Engineer: The target is FMN-dependent NADH-azoreductase 1 from Cyanophyceae: MIDEFLAAQVCVFGIPMYNYGVPANFKAYIDQIVRVGRTFAVTANGYEGLVTDDKKILVITTRGGSYKNSPLDFQEPYLKAIFELIGVTDVSFIHAENLAMGDEARQQSLSQARQVIQQFIATFAAS

The starting design is a 64-residue minibinder: MSKKKKKKYLKRMAYFALEYLAYLFKKGKFKKILFFLAADDDDDDDVLVYFVDKDKKIKKKYIK

Here is the predicted structure of the unmutated complex.
């Protein structure tokens, strides 16, 4: 599990928002890959990330309401902190929000998220 | 919104991303791609982990 994470150049995580955070199975995955001596080290200056390859992470989320930039979004800040701890800073979030706010809002949000995904992955091809 | 509906829409978006990344992988842009869908589509809460290696094979692994 940790070896596959370390070896990947691109990671895509599909994570619904459950209870303002991540699902339990994703937290279990995080606990498997965040390992002292493997993905971060304890140094005299504090924690140092050991994941130093050109790794790109794309997180795709789904949310019933709108939580981006809200204090009720505990998902994105948590994930940013975890990836920064292990040394991964090239992390992008694509949120499909408002999925429970009626058909028009849902269709608009899904269409927008799809366009952002396509545009973002096109930048991988240019790199 | 139910967890089942969140899984449905998440799966749609994530598989769209995976299809495009698989194309780039076949073109030689990447050697390994990790794909993790936290909301699986099984009846249980099993985790589906997909690995796309440099041999352009898709591997499926369940995590408990």
């Amino acid at each position: 599990m940790i070896d596959e994470f370390l070896a990947a150049q691109v990671c895509v995580f599909g994570i619904p928002m459950y209870n303002y955070g991540v699902p339990a199975n994703f937290k279990a995955y995080i606990d498997q890959i965040v390992r002292v001596g493997r993905t971060f080290a304890v140094t005299a200056n504090g924690y140092e990330g050991l994941v130093t390859d050109d790794k790109k992470i794309l997180v795709i989320t789904t949310r019933g309401g709108s939580y981006k930039n809200s204090p009720l979004d505990f998902q994105e800040p948590y994930l940013k902190a975890i990836f920064e701890l292990i040394g991964v800073t090239d992390v992008s979030f694509i949120h499909a929000e408002n999925l429970a706010m009626g058909d028009e809002a849902r269709q608009q949000s899904l269409s927008q998220a799809r366009q952002v995904i396509q545009q973002f992955i096109a930048t991988f091809a240019a790199s | 919104m139910s967890k089942k509906k969140k899984k449905k829409y998440l799966k749609r978006m994530a598989y769209f991303a995976l299809e495009y990344l698989a194309y780039l992988f076949k073109k030689g842009k990447f050697k390994k791609i990790l794909f993790f869908l936290a909301a699986d589509d099984d009846d249980d809460d099993d985790v589906l982990v997909y690995f796309v290696d440099k041999d352009k094979k898709i591997k499926k692994k369940y995590i408990k």

Where do they meet?

Analyst: All structures and outcomes here are computed predictions, untested by experiment. The binder's first strand pairs with a target strand, its L34 and F36 making backbone hydrogen bonds along target V10, V12 and G14. The binder's first helix lies against a largely hydrophobic surface that includes target L110, I117, I121 and F124. Each variant is compared with the parent sequence, meaning the best design so far.

Engineer: Suppose we introduce L to V at position 10. What happens to binding?

Analyst: Predicted binding stays put, so the mutation is not kept. L10, in the binder's first helix, rests against target G14, I15, P16, I60, T61 and T62. Valine reaches the same residues, suggesting that a shorter hydrophobic side chain is enough for this patch.

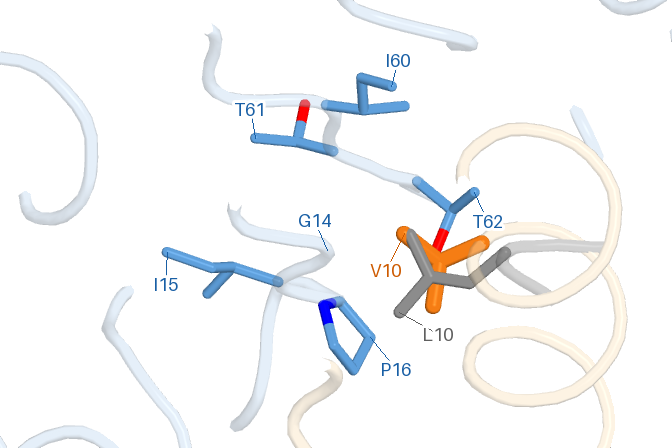
L to V at position 10, with the old side chain gray, the new one orange, and target G14, I15, P16, I60, T61 and T62 blue. Throughout, dashed lines are the polar contacts of just the one model drawn; a bond that most other predictions lack is treated as absent in the text.

Engineer: Would R to K at position 12 give me a better binder than I have now?

Analyst: No, an equivalent one is predicted, and R12 stays. This helix arginine only grazes target L110, and lysine makes no lasting contact. Exchanging positive side chains at the margin seems to matter little.

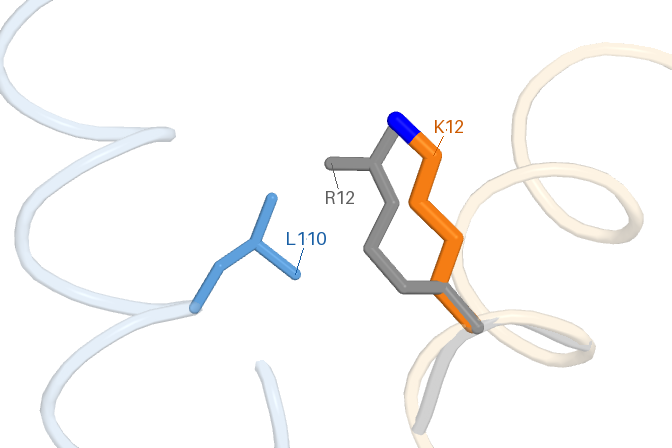
R to K at position 12, beside target L110.

Engineer: Were the binder to carry L to K at position 34, how would it fare?

Analyst: Likely worse than the parent sequence. Besides pairing with the target strand, binder L34 nestles against target F5, C11 and F13. With lysine, the binder has no reliable predicted placement, probably because this hydrophobic patch cannot compensate for burying a charge.

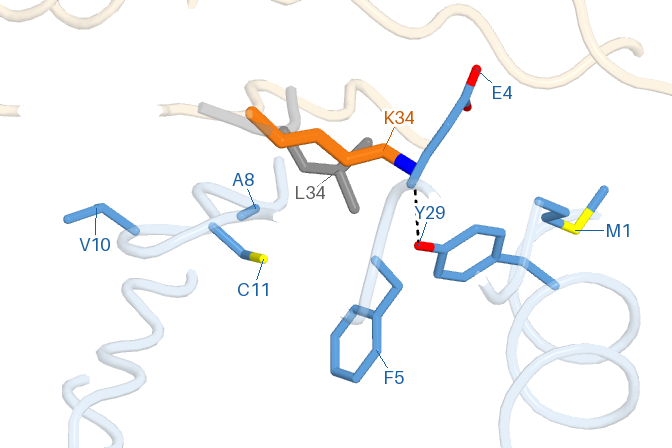
L to K at position 34, with target residues including F5, V10 and C11.

Engineer: Would the binder bind better or worse after F to W at position 35?

Analyst: Worse, by the prediction. F35, on the binder's pairing strand, touches target V12, and so does tryptophan, while binder K29 gains a hydrogen bond to the backbone of target S127. These contacts don't explain the decline, though the larger ring may be harder to accommodate.

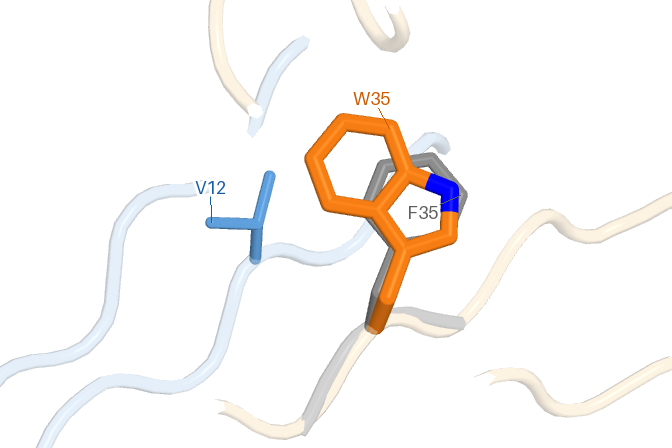
F to W at position 35, beside target V12.

Engineer: Would the variant with A to L at position 38 bind less well than the parent sequence?

Analyst: Yes, it is expected to bind less well. Binder A38, in the loop just past the pairing strand, makes backbone hydrogen bonds to target G14 and N25 and touches target F26. Leucine gives these up and merely leans on G14, while binder L34 and L37 also lose some packing. Its length may push the strand's end out of position.

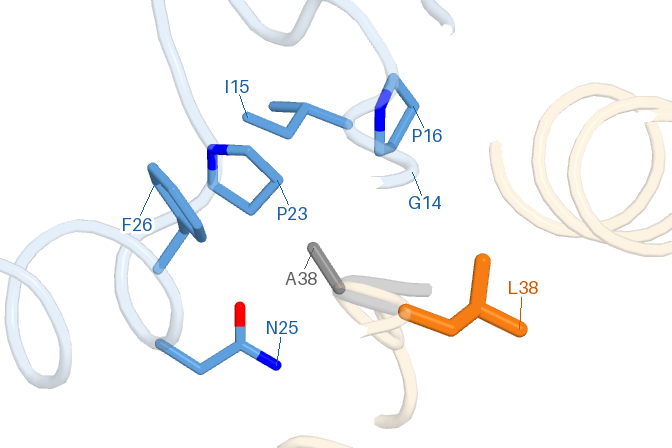
A to L at position 38, with target residues including G14, N25 and F26.

Engineer: And if we introduce A to K at position 38, what happens to binding?

Analyst: Predicted binding decreases. Lysine keeps the backbone bond to target G14, but trades target N25 and F26 for P16 and P23. Since leucine also does worse, this corner may be unsuited to long side chains, charged or not.

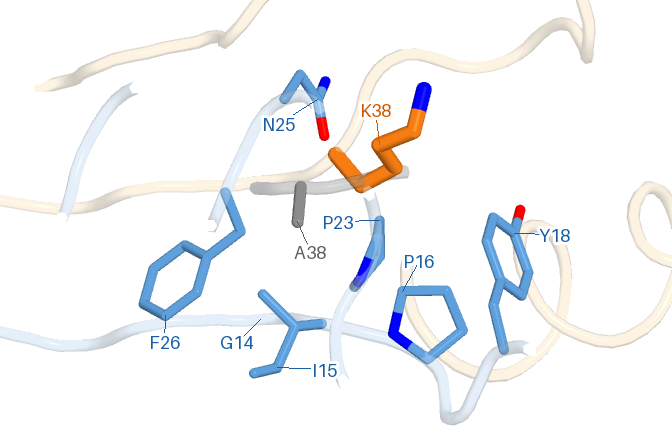
A to K at position 38, with target residues including G14, P16 and P23.

Engineer: Would ordering L to E at position 34 give me a better binder?

Analyst: No, a far worse one is predicted. Leucine's fit against target F5, C11 and F13 gives way to a complex with no dependable arrangement. Both charges now fare badly here, which points to a need for hydrophobic packing.

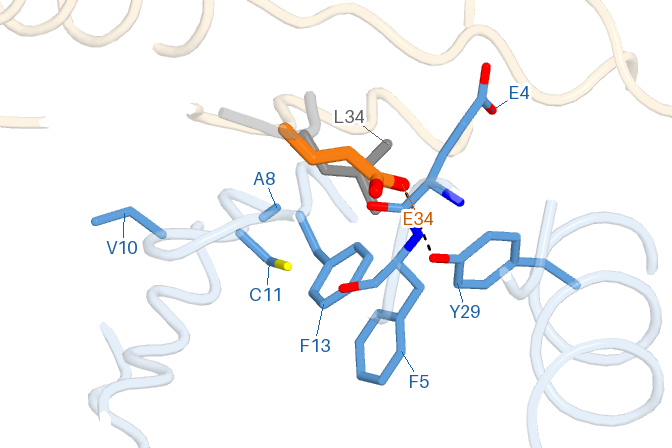
L to E at position 34, with target residues including F5, C11 and F13.

Engineer: How would a binder carrying F to I at position 30 fare against the parent sequence?

Analyst: Likely on par, so F30 remains. This binder loop residue lies against target V10 and F124, and isoleucine keeps both contacts. An aromatic ring appears unnecessary here.

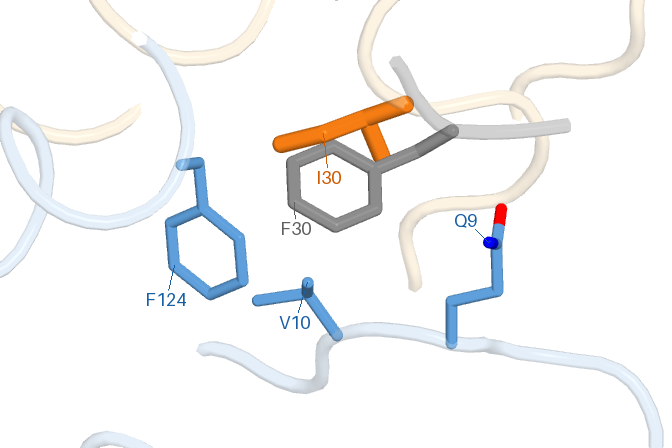
F to I at position 30, near target Q9, V10 and F124.

Engineer: Is binding better or worse after F to Q at position 16?

Analyst: Neither, it is predicted to be similar, and F16 stays. From the binder's helix, phenylalanine covers target R114, I117 and Q118. Glutamine retains only R114 but hydrogen bonds to its backbone, while binder M13 gains target I60 and A96. The gains may offset the lost packing.

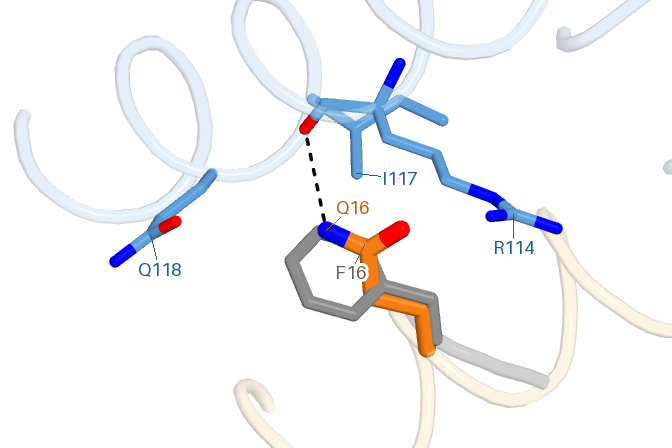
F to Q at position 16, near target R114, I117 and Q118.

Engineer: Would the variant with D to H at position 45 bind less well?

Analyst: No, about as well in the prediction, and it is not adopted. Binder D45 sits in a loop and just brushes target N25, while histidine has no consistent partner. The negative charge seems to contribute little.

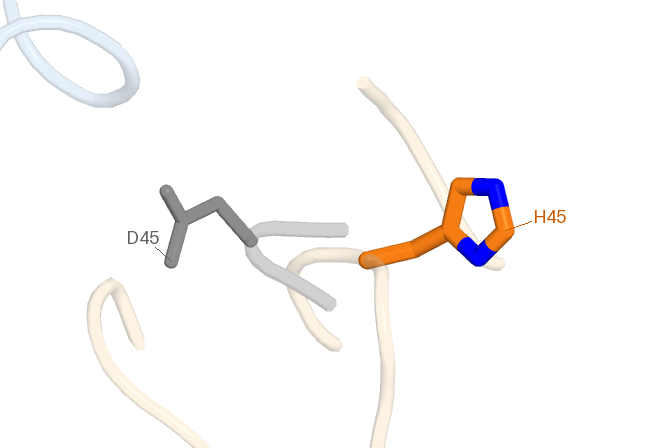
D to H at position 45, with the old binder overlaid on the new pose and no target residue close enough to draw.

Engineer: Say we introduce A to V at position 38. What happens to binding?

Analyst: Computed binding holds level, so alanine stays. Valine keeps the backbone bond to target G14 and swaps target N25 and F26 for P16 and P23, much as lysine does. Contacts alone therefore don't separate the two, but valine's compactness may be why it is tolerated.

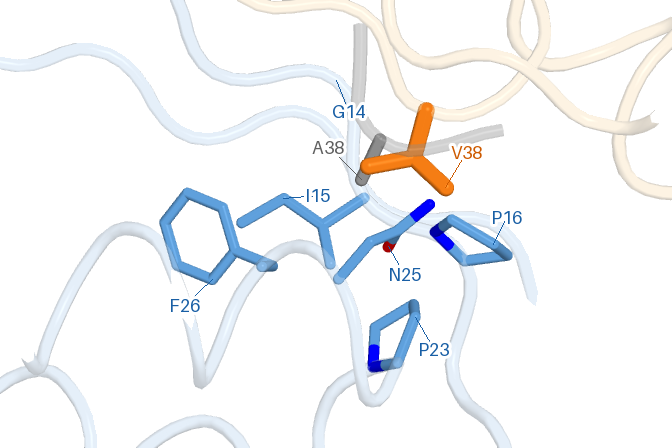
A to V at position 38, with target residues including G14, P16 and P23.

Engineer: Would F to E at position 36 give me a better binder than the parent sequence?

Analyst: No, the prediction is a much worse binder. Binder F36 pairs through its backbone with target V12 and G14, and sets its ring among target F13, F26 and Y29. With glutamate, no convincing binding position emerges. A carboxylate is probably too costly to strip of water in that aromatic pocket.

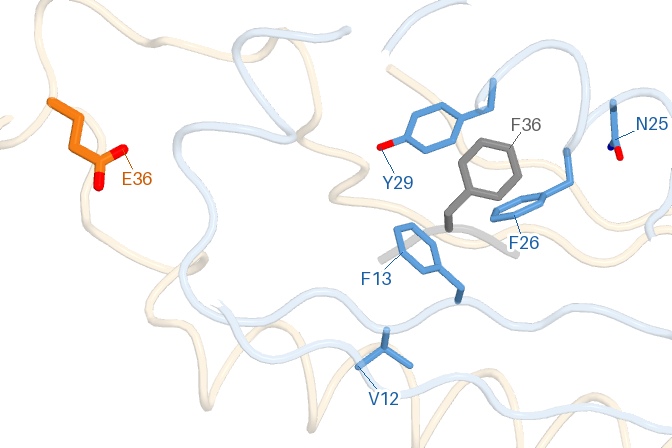
F to E at position 36, overlaid on the earlier design's pose, with target residues including F13, F26 and Y29.

Engineer: Were the binder to carry F to Q at position 30, how would it compare?

Analyst: Likely level with the parent sequence, which is retained. Glutamine lets go of target V10 and F124, and binder K31 loses its backbone bond to target Q9. However, binder F25 now reaches target V10, which may compensate.

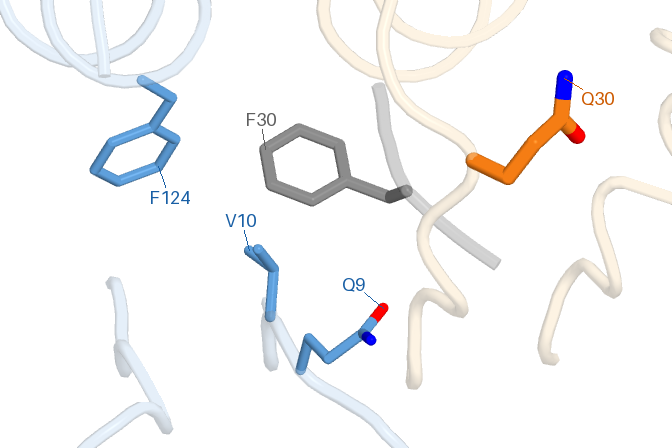
F to Q at position 30, near target Q9, V10 and F124.

Engineer: Would it bind better or worse after L to G at position 37?

Analyst: Far worse, according to the prediction. Binder L37 touches only target G14, yet with glycine the binder cannot be placed with any certainty. That contact hardly explains so large a drop. Glycine is flexible and a poor strand former, so it may loosen the backbone between binder F36 and A38, which both bond to G14.

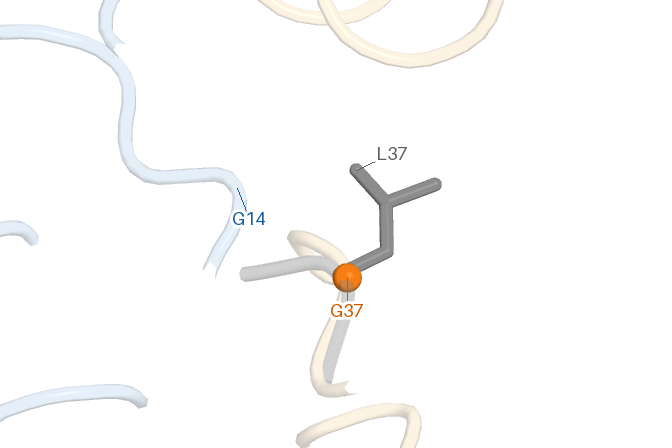
L to G at position 37, beside target G14.

Engineer: Would the variant with F to L at position 36 bind less well than the parent sequence?

Analyst: No, it is expected to bind about as well, and is not carried forward. Leucine preserves the backbone bonds to target V12 and G14 and the packing against F13, F26 and Y29. The pocket apparently accepts a hydrophobic side chain without a ring.

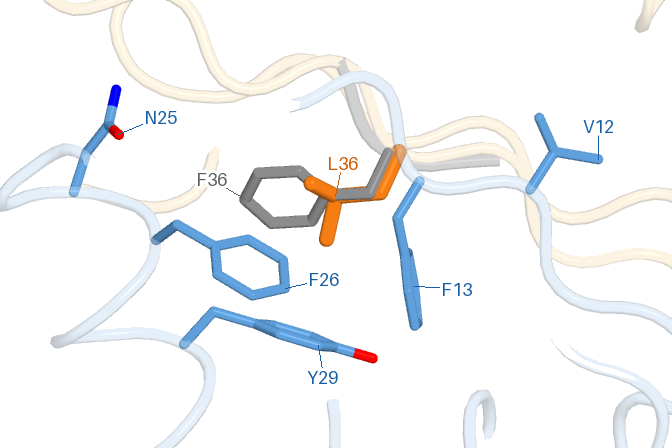
F to L at position 36, with target residues including F13, F26 and Y29.

Engineer: What happens to binding if we introduce Y to Q at position 20?

Analyst: Predicted binding increases, and this variant becomes the parent sequence. Both side chains reach from the binder's helix to target I121. Elsewhere, binder L24 gains target F124, binder F51 gains target A7, and binder K29 bonds to the backbone of target S127, while contacts from binder K6 to target Y18 and binder L21 to target V12 disappear. Removing the bulky ring may let the helix settle more favorably.

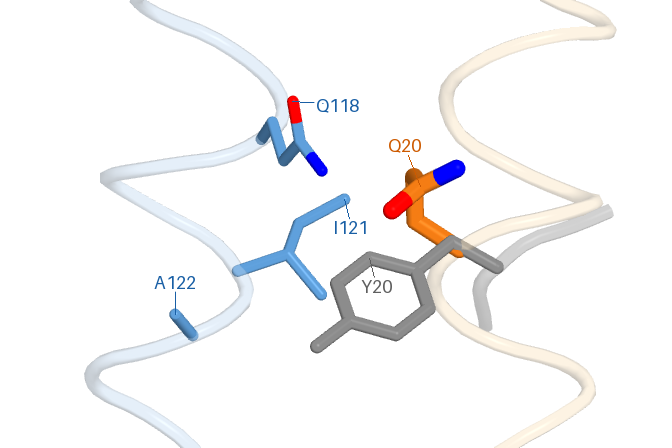
Y to Q at position 20, near target Q118, I121 and A122.

Engineer: Would adding L to I at position 24 give me a better binder than I have now?

Analyst: No, a worse one is predicted. L24, in the binder's helix, meets target F124 and A125, whereas isoleucine shifts to I121 and F124. Binder F51 also loses target A8. Branching next to the backbone may suit this helix and its packing less well.

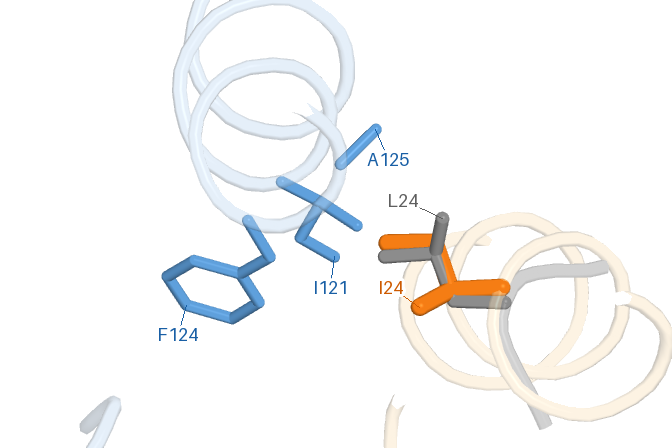
L to I at position 24, near target I121, F124 and A125.

Engineer: Were the binder to carry F to V at position 36, how would it fare?

Analyst: Likely better, and the mutation joins Q20 in the parent sequence. Valine keeps the bonds to target V12 and G14 and still meets F13, F26 and Y29. Binder L34 loses target F13, but binder V49 gains target Y29, the backbone of binder D45 bonds to target N25, and binder K59 forms a salt bridge with target E4. Valine favors strands, and its smaller size may let the rest of the binder draw closer.

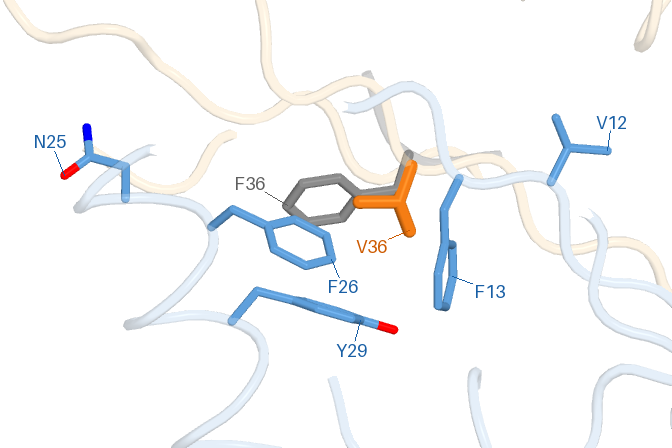
F to V at position 36, with target residues including F13, F26 and Y29.

Engineer: Would the binder bind better or worse after G to Y at position 28?

Analyst: Much worse, as modelled. Binder G28 sits in the loop after the helix, with no stable target contact. Tyrosine reaches target A125, but binder K29 loses its bond to target S127. Glycine may allow a turn that tyrosine cannot easily adopt.

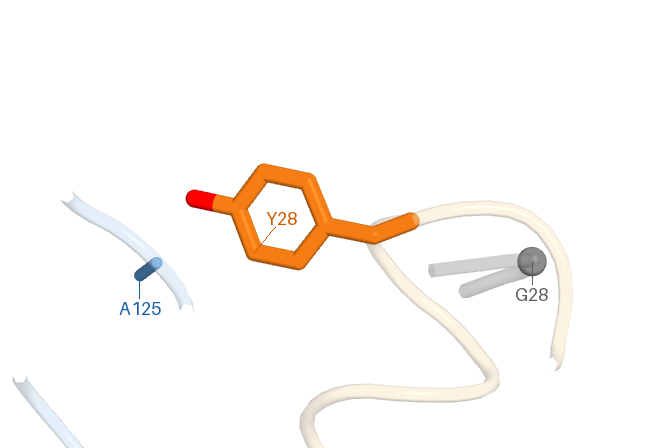
G to Y at position 28, beside target A125.

Engineer: Which design is best overall?

Analyst: The one combining Y to Q at position 20 with F to V at position 36. It is predicted to bind far better than the start, with a confidently modelled interface: MSKKKKKKYLKRMAYFALEQLAYLFKKGKFKKILFVLAADDDDDDDVLVYFVDKDKKIKKKYIK

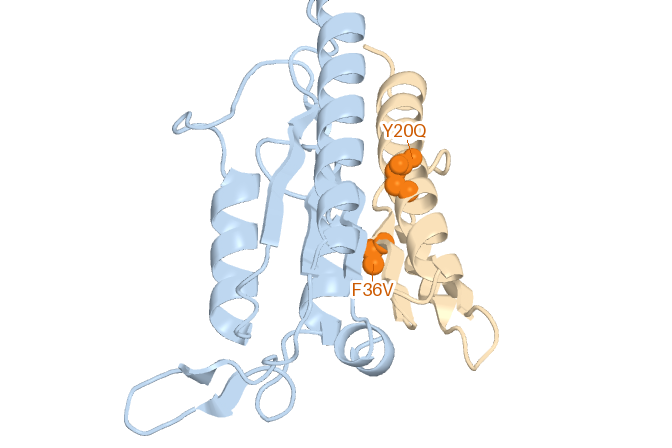
The final complex, with the target pale blue, the binder pale orange, and the changed side chains, Q20 and V36, as orange spheres.

Engineer: What does this target want from a binder?

Analyst: The predictions favor a strand paired along target V10 to G14. On the binder, that means leucine at 34 and 37, phenylalanine over tryptophan at 35, a hydrophobic residue at 36, with valine the best tried, and compact alanine or valine at 38. In the helix, they favor leucine or valine at 10, glutamine over tyrosine at 20, and leucine over isoleucine at 24. Binder positions 12, 16, 30 and 45 tolerate the mutations tried. The predictions argue against charge at 34, glutamate at 36, glycine at 37, long side chains at 38, and tyrosine in place of the loop glycine at 28.